The target was a YdhG-like domain-containing protein with the sequence: MNEIDQYIQNYTDEVQNLLKQVRNLIRELAPGAEECLTYGIPTFKTHVKTLVHFGAFKKHLGFYATPSGHEAFADELSKYKQGKGSVQFPLNKPLPFDLIRRMVAFRVNENQARAK

The starting binder was a 117-residue nanobody (VHH): QLQLVESGGGLVQAGGSMRLSCAASGSISFDVIGWHRQAPGKQRELVAAIIEDATQYDDSVKGRFTISRDNTKNTVYLQMNSLKVEDTAVYYCARKLDVQLDDYDYWGQGTQVTVSS

Backbone model:
């Protein structure tokens, strides 16, 4: 049982299911990625660089895909609360899994390009 | 341009308590804020970090130190209890704008904490 599995177990069944879906989505897009906790939240790394973080908070899922990742999707993210490299997806609404998937794919390509 | 100012350091007896403050000149609500320390002759090490309400601690301080934040004051705190002589160090507050970067991009000037036996 890795650190992310232990993290997920601390939540209600509904939140666990959402967290597992996000993790599985990232695993599909980055199958060789290292999984760990950083800052107390789930973290994926590729080519020894951080790919994304995510975490469940009281009323939202926090998703962190770098300033460049969030800027690339700025129009679709404009309806959410966000910082430069962070966005809050409310837990009382369906998570935008298609958007999350596209942001993760963007970050996979960015990290791959940096590894040259 | 962000500025970070540490305060609250000083001399304290072993077993005592102290609270450090890190005041930011602007909003840090979405940033990673970390307290680091550097003892004489040692490398700087992460002590505690916070992002939103998630926290991370070095094993040497778990159960004794608590990091917290007050976003209305743009301030992060480090409450240090049960202090030991080995906690003696300069304590730095640092900000990471992008959680993806390996290094912190802004550092305070540091505040000395001295724990006497």
């Amino acid at each position: 049982m890795n650190e992310i599995d232990q993290y997920i177990q601390n939540y209600t069944d509904e939140v666990q299911n959402l967290l597992k879906q996000v993790r599985n989505l990232i695993r599909e897009l980055a199958p060789g990625a290292e999984e760990c906790l950083t800052y107390g939240i789930p973290t994926f790394k590729t080519h020894v660089k951080t790919l994304v973080h995510f975490g469940a908070f009281k009323k939202h899922l926090g998703f962190y895909a770098t300033p460049s990742g969030h800027e690339a999707f700025a129009d679709e993210l404009s309806k959410y609360k966000q910082g430069k490299g962070s966005v809050q997806f409310p837990l009382n609404k369906p998570l935008p899994f298609d958007l999350i998937r596209r942001m993760v794919a963007f970050r996979v390509n960015e990290n791959q390009a940096r590894a040259k | 341009q962000l500025q970070l100012v540490e305060s609250g350091g000083g001399l304290v007896q072993a077993g005592g308590s102290m609270r450090l403050s890190c005041a930011a000149s602007g909003s840090i609500s979405f940033d990673v804020i970390g307290w680091h320390r550097q003892a004489p002759g040692k490398q700087r090490e992460l002590v505690a970090a916070i992002i939103e309400d998630a926290t991370q601690y070095d094993d040497s301080v778990k159960g004794r130190f608590t990091i917290s934040r007050d976003n209305t004051k743009n301030t992060v705190y480090l409450q240090m209890n049960s202090l030991k002589v080995e906690d003696t160090a300069v304590y730095y507050c640092a900000r990471k704008l992008d959680v993806q970067l390996d290094d912190y991009d802004y550092w305070g000037q540091g505040t000395q904490v001295t724990v006497s036996s």

Residues are numbered sequentially along each chain, not by an antibody scheme. The site on the target comprised strand residues, including H53, F57, H60, Y64 and Q88, loop residues such as Y39, T66 and Q82 to K84, and the helical P67. All three complementarity-determining regions (CDRs) of the nanobody met it. Every structure, and every gain, loss or retention of binding, was computed rather than measured. Each step mutated the best design so far, here called the template.

## Step 1: Position 54

The first mutation was A to Y at position 54 in CDR2, where alanine lay against target F57. Predicted affinity declined steeply from that of the template. The variant could not be placed reliably on the target, perhaps because the ring needed more room than the site allowed. Alanine was retained.

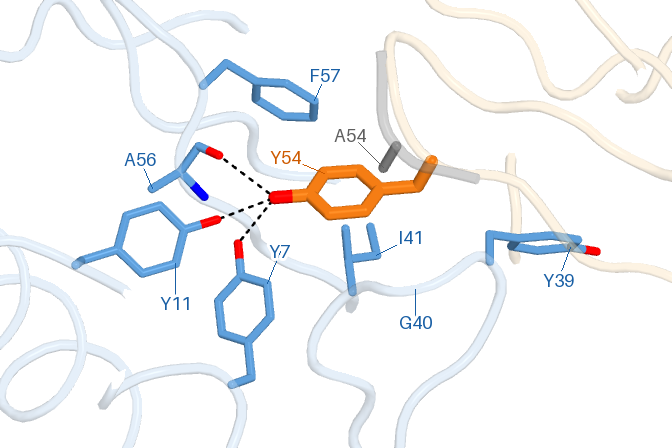
A to Y at position 54, with the old side chain in gray, the new in orange, and target residues including Y39, G40, I41 and F57 in blue. These views use one predicted model apiece and draw its polar contacts as dashes; the discussion ignores those that don't recur across predictions.

## Step 2: Position 98

In CDR3, D to G at position 98 removed a side chain that rested on target T66 and P67. The target was expected to be bound about as well as before, and the template stood. Glycine only grazed P67, suggesting that the aspartate's contacts contributed little.

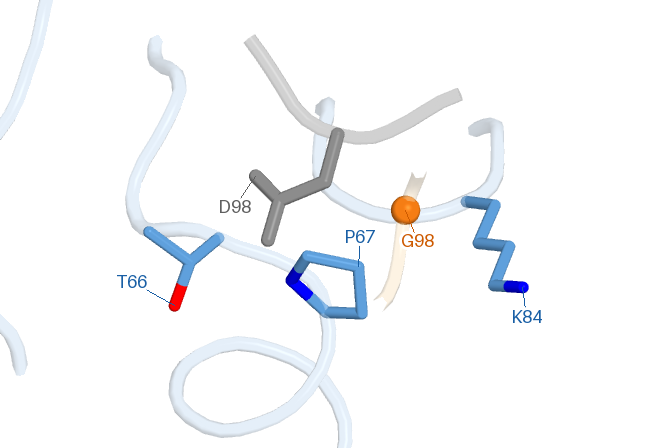
D to G at position 98, with target T66, P67 and K84.

## Step 3: Position 56

Q to S at position 56 shortened a CDR2 residue that packed against target Y39 and hydrogen-bonded to its backbone. Modelling placed the variant level with the template, which was kept. Serine preserved the packing without the bond, while binder I51 gained contact with target I41, possibly offsetting the loss.

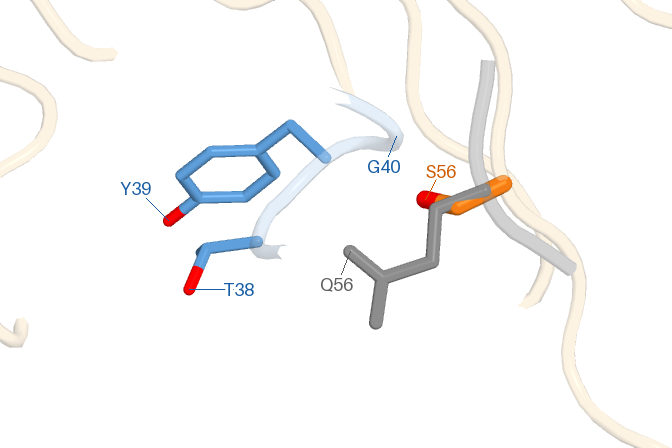
Q to S at position 56, with target T38, Y39 and G40.

## Step 4: Position 53

D to W at position 53 replaced another CDR2 residue lying against target F57. Computed affinity fell, and the mutation was discarded. No dependable bound arrangement emerged; the bulky indole may have been difficult to accommodate.

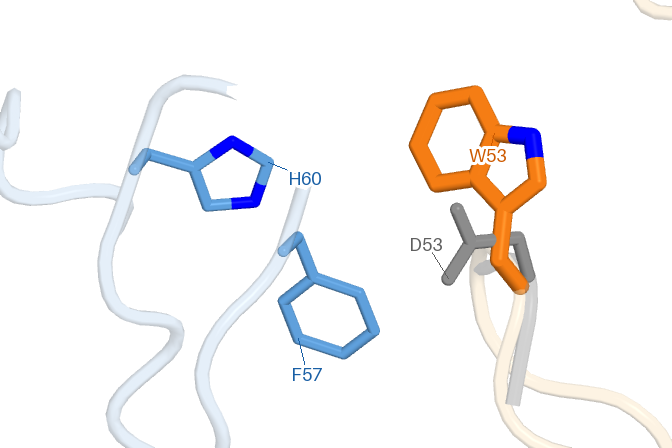
D to W at position 53, with target F57 and H60.

## Step 5: Position 100

Q to S at position 100 altered a CDR3 residue that touched target T50 and T66 and hydrogen-bonded to the backbone of target L51. The variant was predicted to bind better and became the template. Serine kept only the T66 contact, so fitting the longer glutamine may have cost more than its interactions returned.

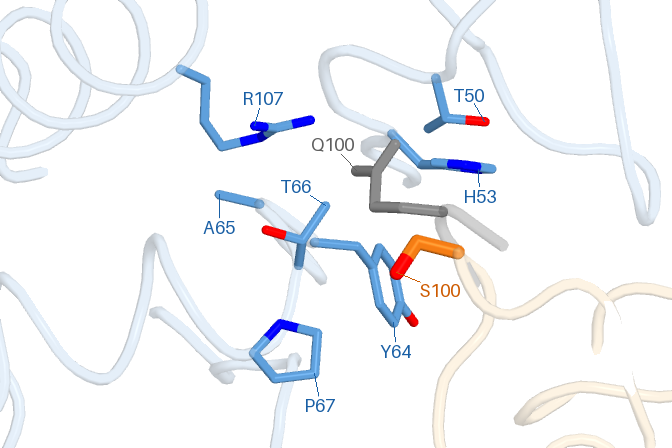
Q to S at position 100, with target residues including T50, H53 and T66.

## Step 6: Position 104

Y to W at position 104 enlarged a CDR3 ring that scarcely reached target Y39. The calculation ranked this variant above the template, and it was carried forward. Tryptophan settled against Y39, although binder S100 lost contact with target T66. The broader aromatic surface probably covered the target tyrosine more effectively.

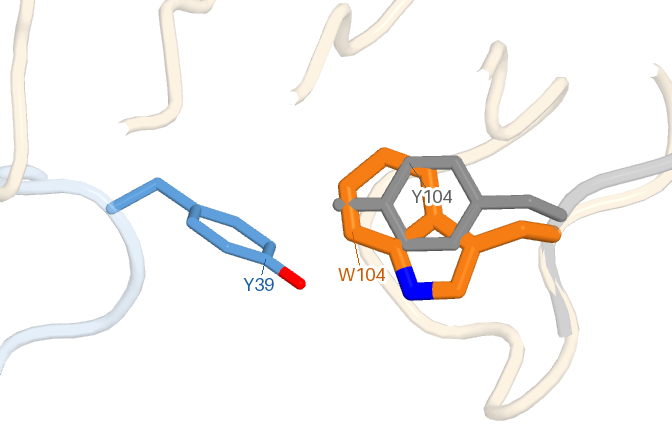
Y to W at position 104, with target Y39.

## Step 7: Position 52

In CDR2, E to H at position 52 replaced a glutamate that lay on target F57 and hydrogen-bonded to target H60 and Q88. Modelled affinity dropped sharply, leaving the template unchanged. Histidine touched F57 and H60 but formed neither bond, suggesting that packing could not substitute for the carboxylate's polar interactions.

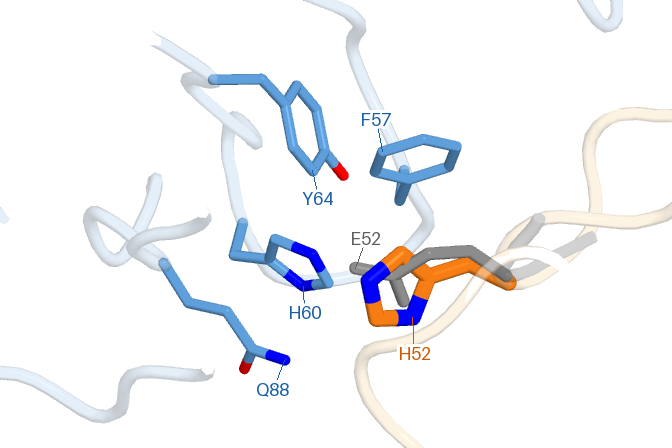
E to H at position 52, with target F57, H60, Y64 and Q88.

## Step 8: Position 53

D to Q at position 53 neutralized a residue that by now only brushed target F57. Binding was expected to match that of the template, and aspartate stayed. Glutamine made glancing contact with target F57 and K58. The charge thus seemed dispensable, and a flexible polar residue easier to house than tryptophan.

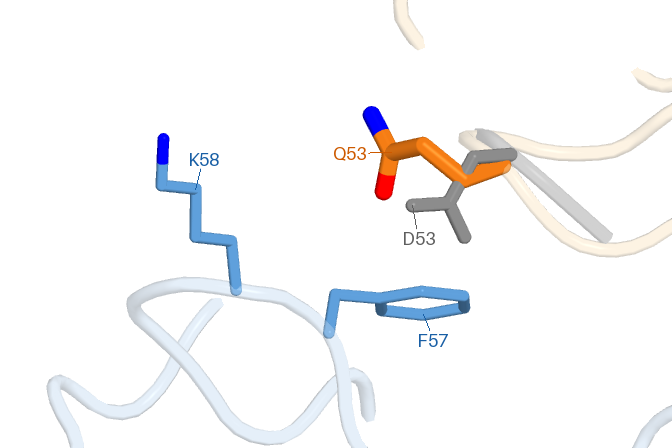
D to Q at position 53, with target F57 and K58.

## Step 9: Position 32

V to Y at position 32 introduced a ring where the CDR1 valine met target Y39. The prediction put this variant far below the template, so valine remained. No credible complex was obtained, and crowding against Y39 was only a plausible explanation.

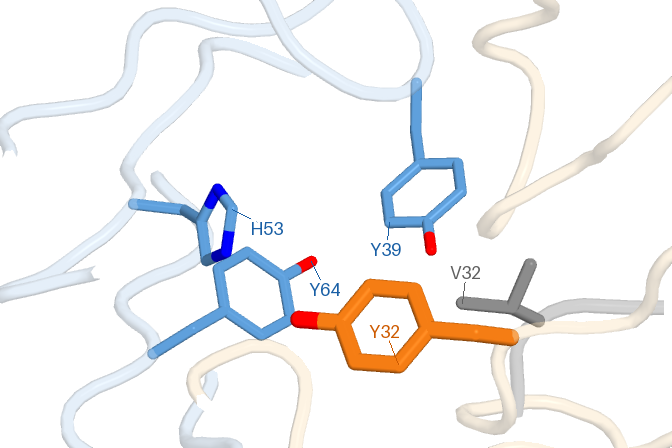
V to Y at position 32, with target Y39, H53 and Y64.

## Step 10: Position 101

L to A at position 101 trimmed a CDR3 residue with no persistent target contact. Predicted affinity improved, and the mutation entered the template. Alanine likewise made no lasting contact, but binder A54 now met target G40, and binder S100 hydrogen-bonded to target H53. The benefit was probably indirect, arising from how the loops settled.

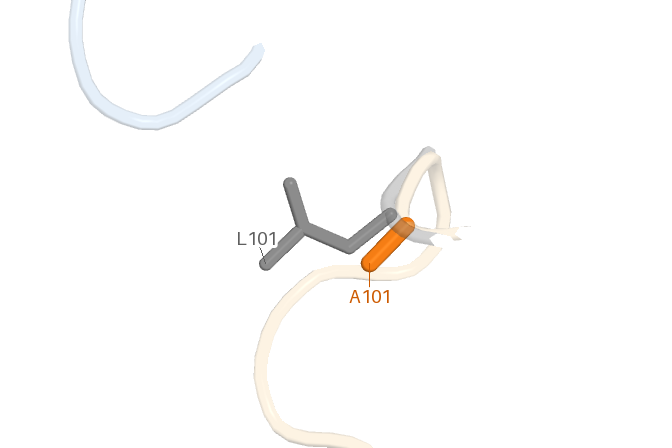
L to A at position 101, with no target residue near enough to be drawn.

## Step 11: Position 54

A to M at position 54 lengthened the side chain now resting on target G40. The target was expected to be bound much more weakly, and the variant was set aside. Methionine reached both G40 and I41 of the target, so added contact did not ensure a benefit. Together with the tyrosine result, this suggested a space suited to a small residue.

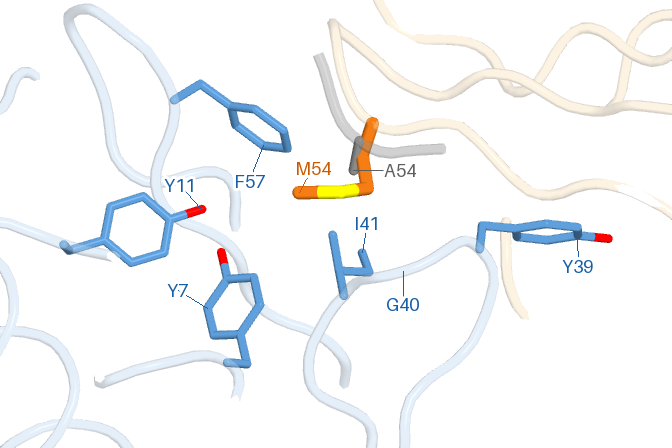
A to M at position 54, with target residues including G40, I41 and F57.

## Step 12: Position 100

S to G at position 100 removed the side chain that touched target T50 and hydrogen-bonded to target H53. Computation ranked the variant alongside the template, which kept its serine. Glycine barely reached either residue, implying that the earlier gain here owed more to removing glutamine than to adding a hydroxyl.

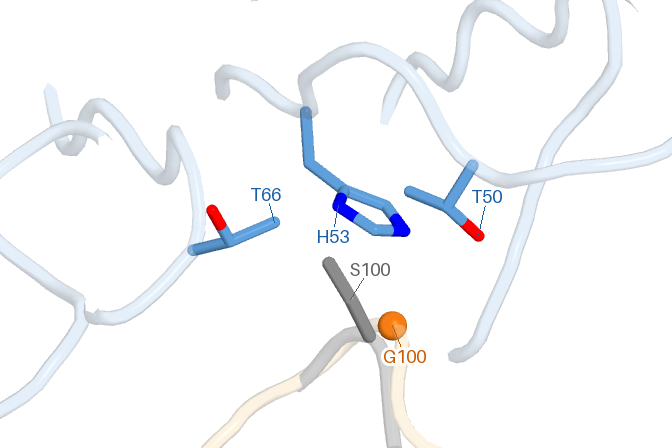
S to G at position 100, with target T50, H53 and T66.

## Step 13: Position 98

D to N at position 98 substituted an amide for the carboxylate beside target P67. Computed affinity showed no real departure from the template, and the mutation was not adopted. Asparagine maintained the contact. As with glycine, the negative charge appeared unnecessary.

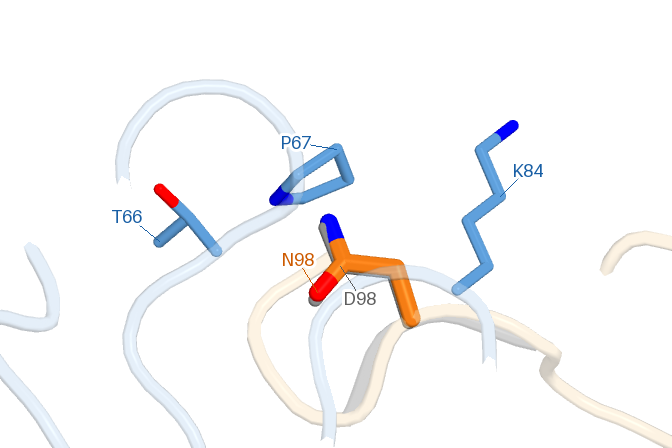
D to N at position 98, with target T66, P67 and K84.

## Step 14: Position 52

E to S at position 52 shortened the residue that contacted target F57 and bonded to target H60 and Q88. Binding was predicted to be far worse, so glutamate was preserved. Serine still touched F57 but, like histidine, lost both hydrogen bonds. That two such different replacements shared this defect pointed to the bonds as the important feature.

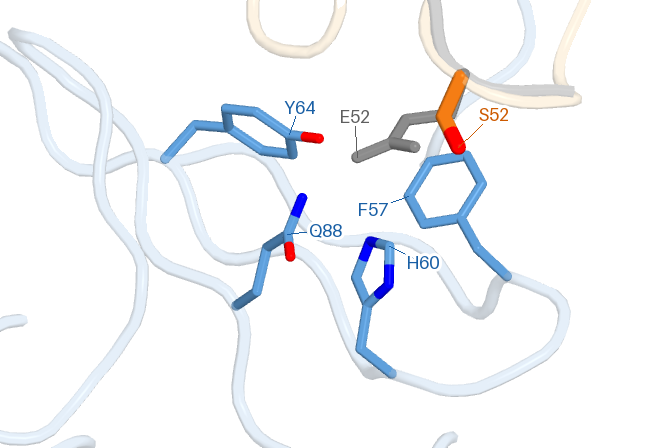
E to S at position 52, with target F57, H60, Y64 and Q88.

## Step 15: Position 97

L to T at position 97 put a smaller, more polar residue where the CDR3 leucine leaned on target K84. Modelling placed it about even with the template, which was unchanged. Threonine held the same contact, which apparently did not require a large hydrophobic group.

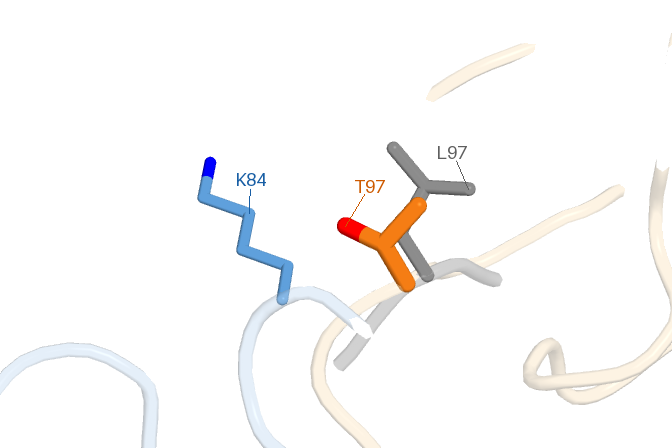
L to T at position 97, with target K84.

## Step 16: Position 32

V to I at position 32 added one carbon to the side chain abutting target Y39. Predicted affinity declined, and valine was kept. Isoleucine still met Y39, so the contacts alone did not explain the loss. A tight size limit would fit both this result and the heavier penalty for tyrosine.

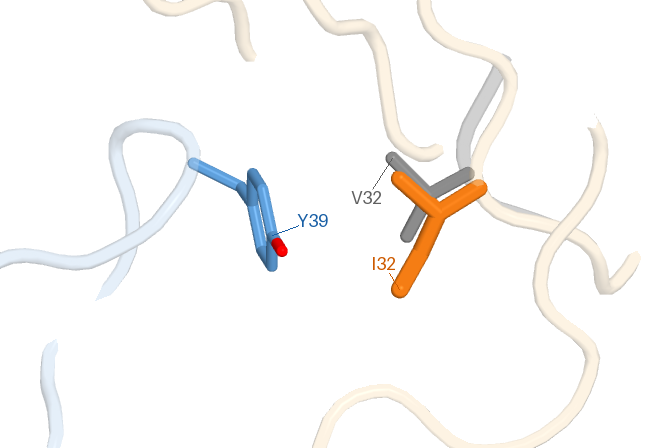
V to I at position 32, with target Y39.

## The resulting design and its interface

The best design overall was the template established at step 10: QLQLVESGGGLVQAGGSMRLSCAASGSISFDVIGWHRQAPGKQRELVAAIIEDATQYDDSVKGRFTISRDNTKNTVYLQMNSLKVEDTAVYYCARKLDVSADDWDYWGQGTQVTVSS

It combined Q to S at position 100, L to A at position 101 and Y to W at position 104, all in CDR3. Its predicted binding was far better than that of the starting nanobody, and its interface was modelled with confidence.

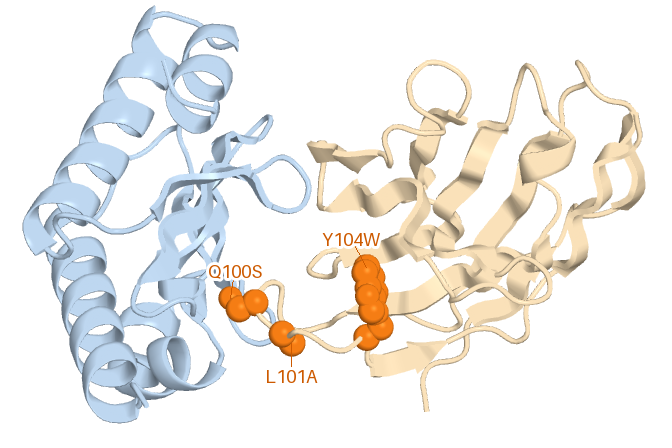
The final complex, with the target in pale blue, the binder in pale orange, and side chains differing from the start as orange spheres.

Target Y39 was a focus of this interface, packed against by binder V32, A49, Q56, V99 and W104 and hydrogen-bonded by binder K96 and Q56. Binder E52 appeared to supply a polar anchor at target H60 and Q88. Binder F30 covered target K81 to G83 and Q88, and binder I51 met target I41 and Y64, although neither position was varied.

The predictions favored a binder with glutamate at 52, valine at 32, alanine at 54, a broad aromatic side chain at 104, and small residues at 100 and 101. They tolerated glutamine at 53, serine at 56, threonine at 97, and glycine or asparagine at 98. They argued against enlarging 32 or 54, placing a bulky ring at 53, or giving up the hydrogen bonds at 52.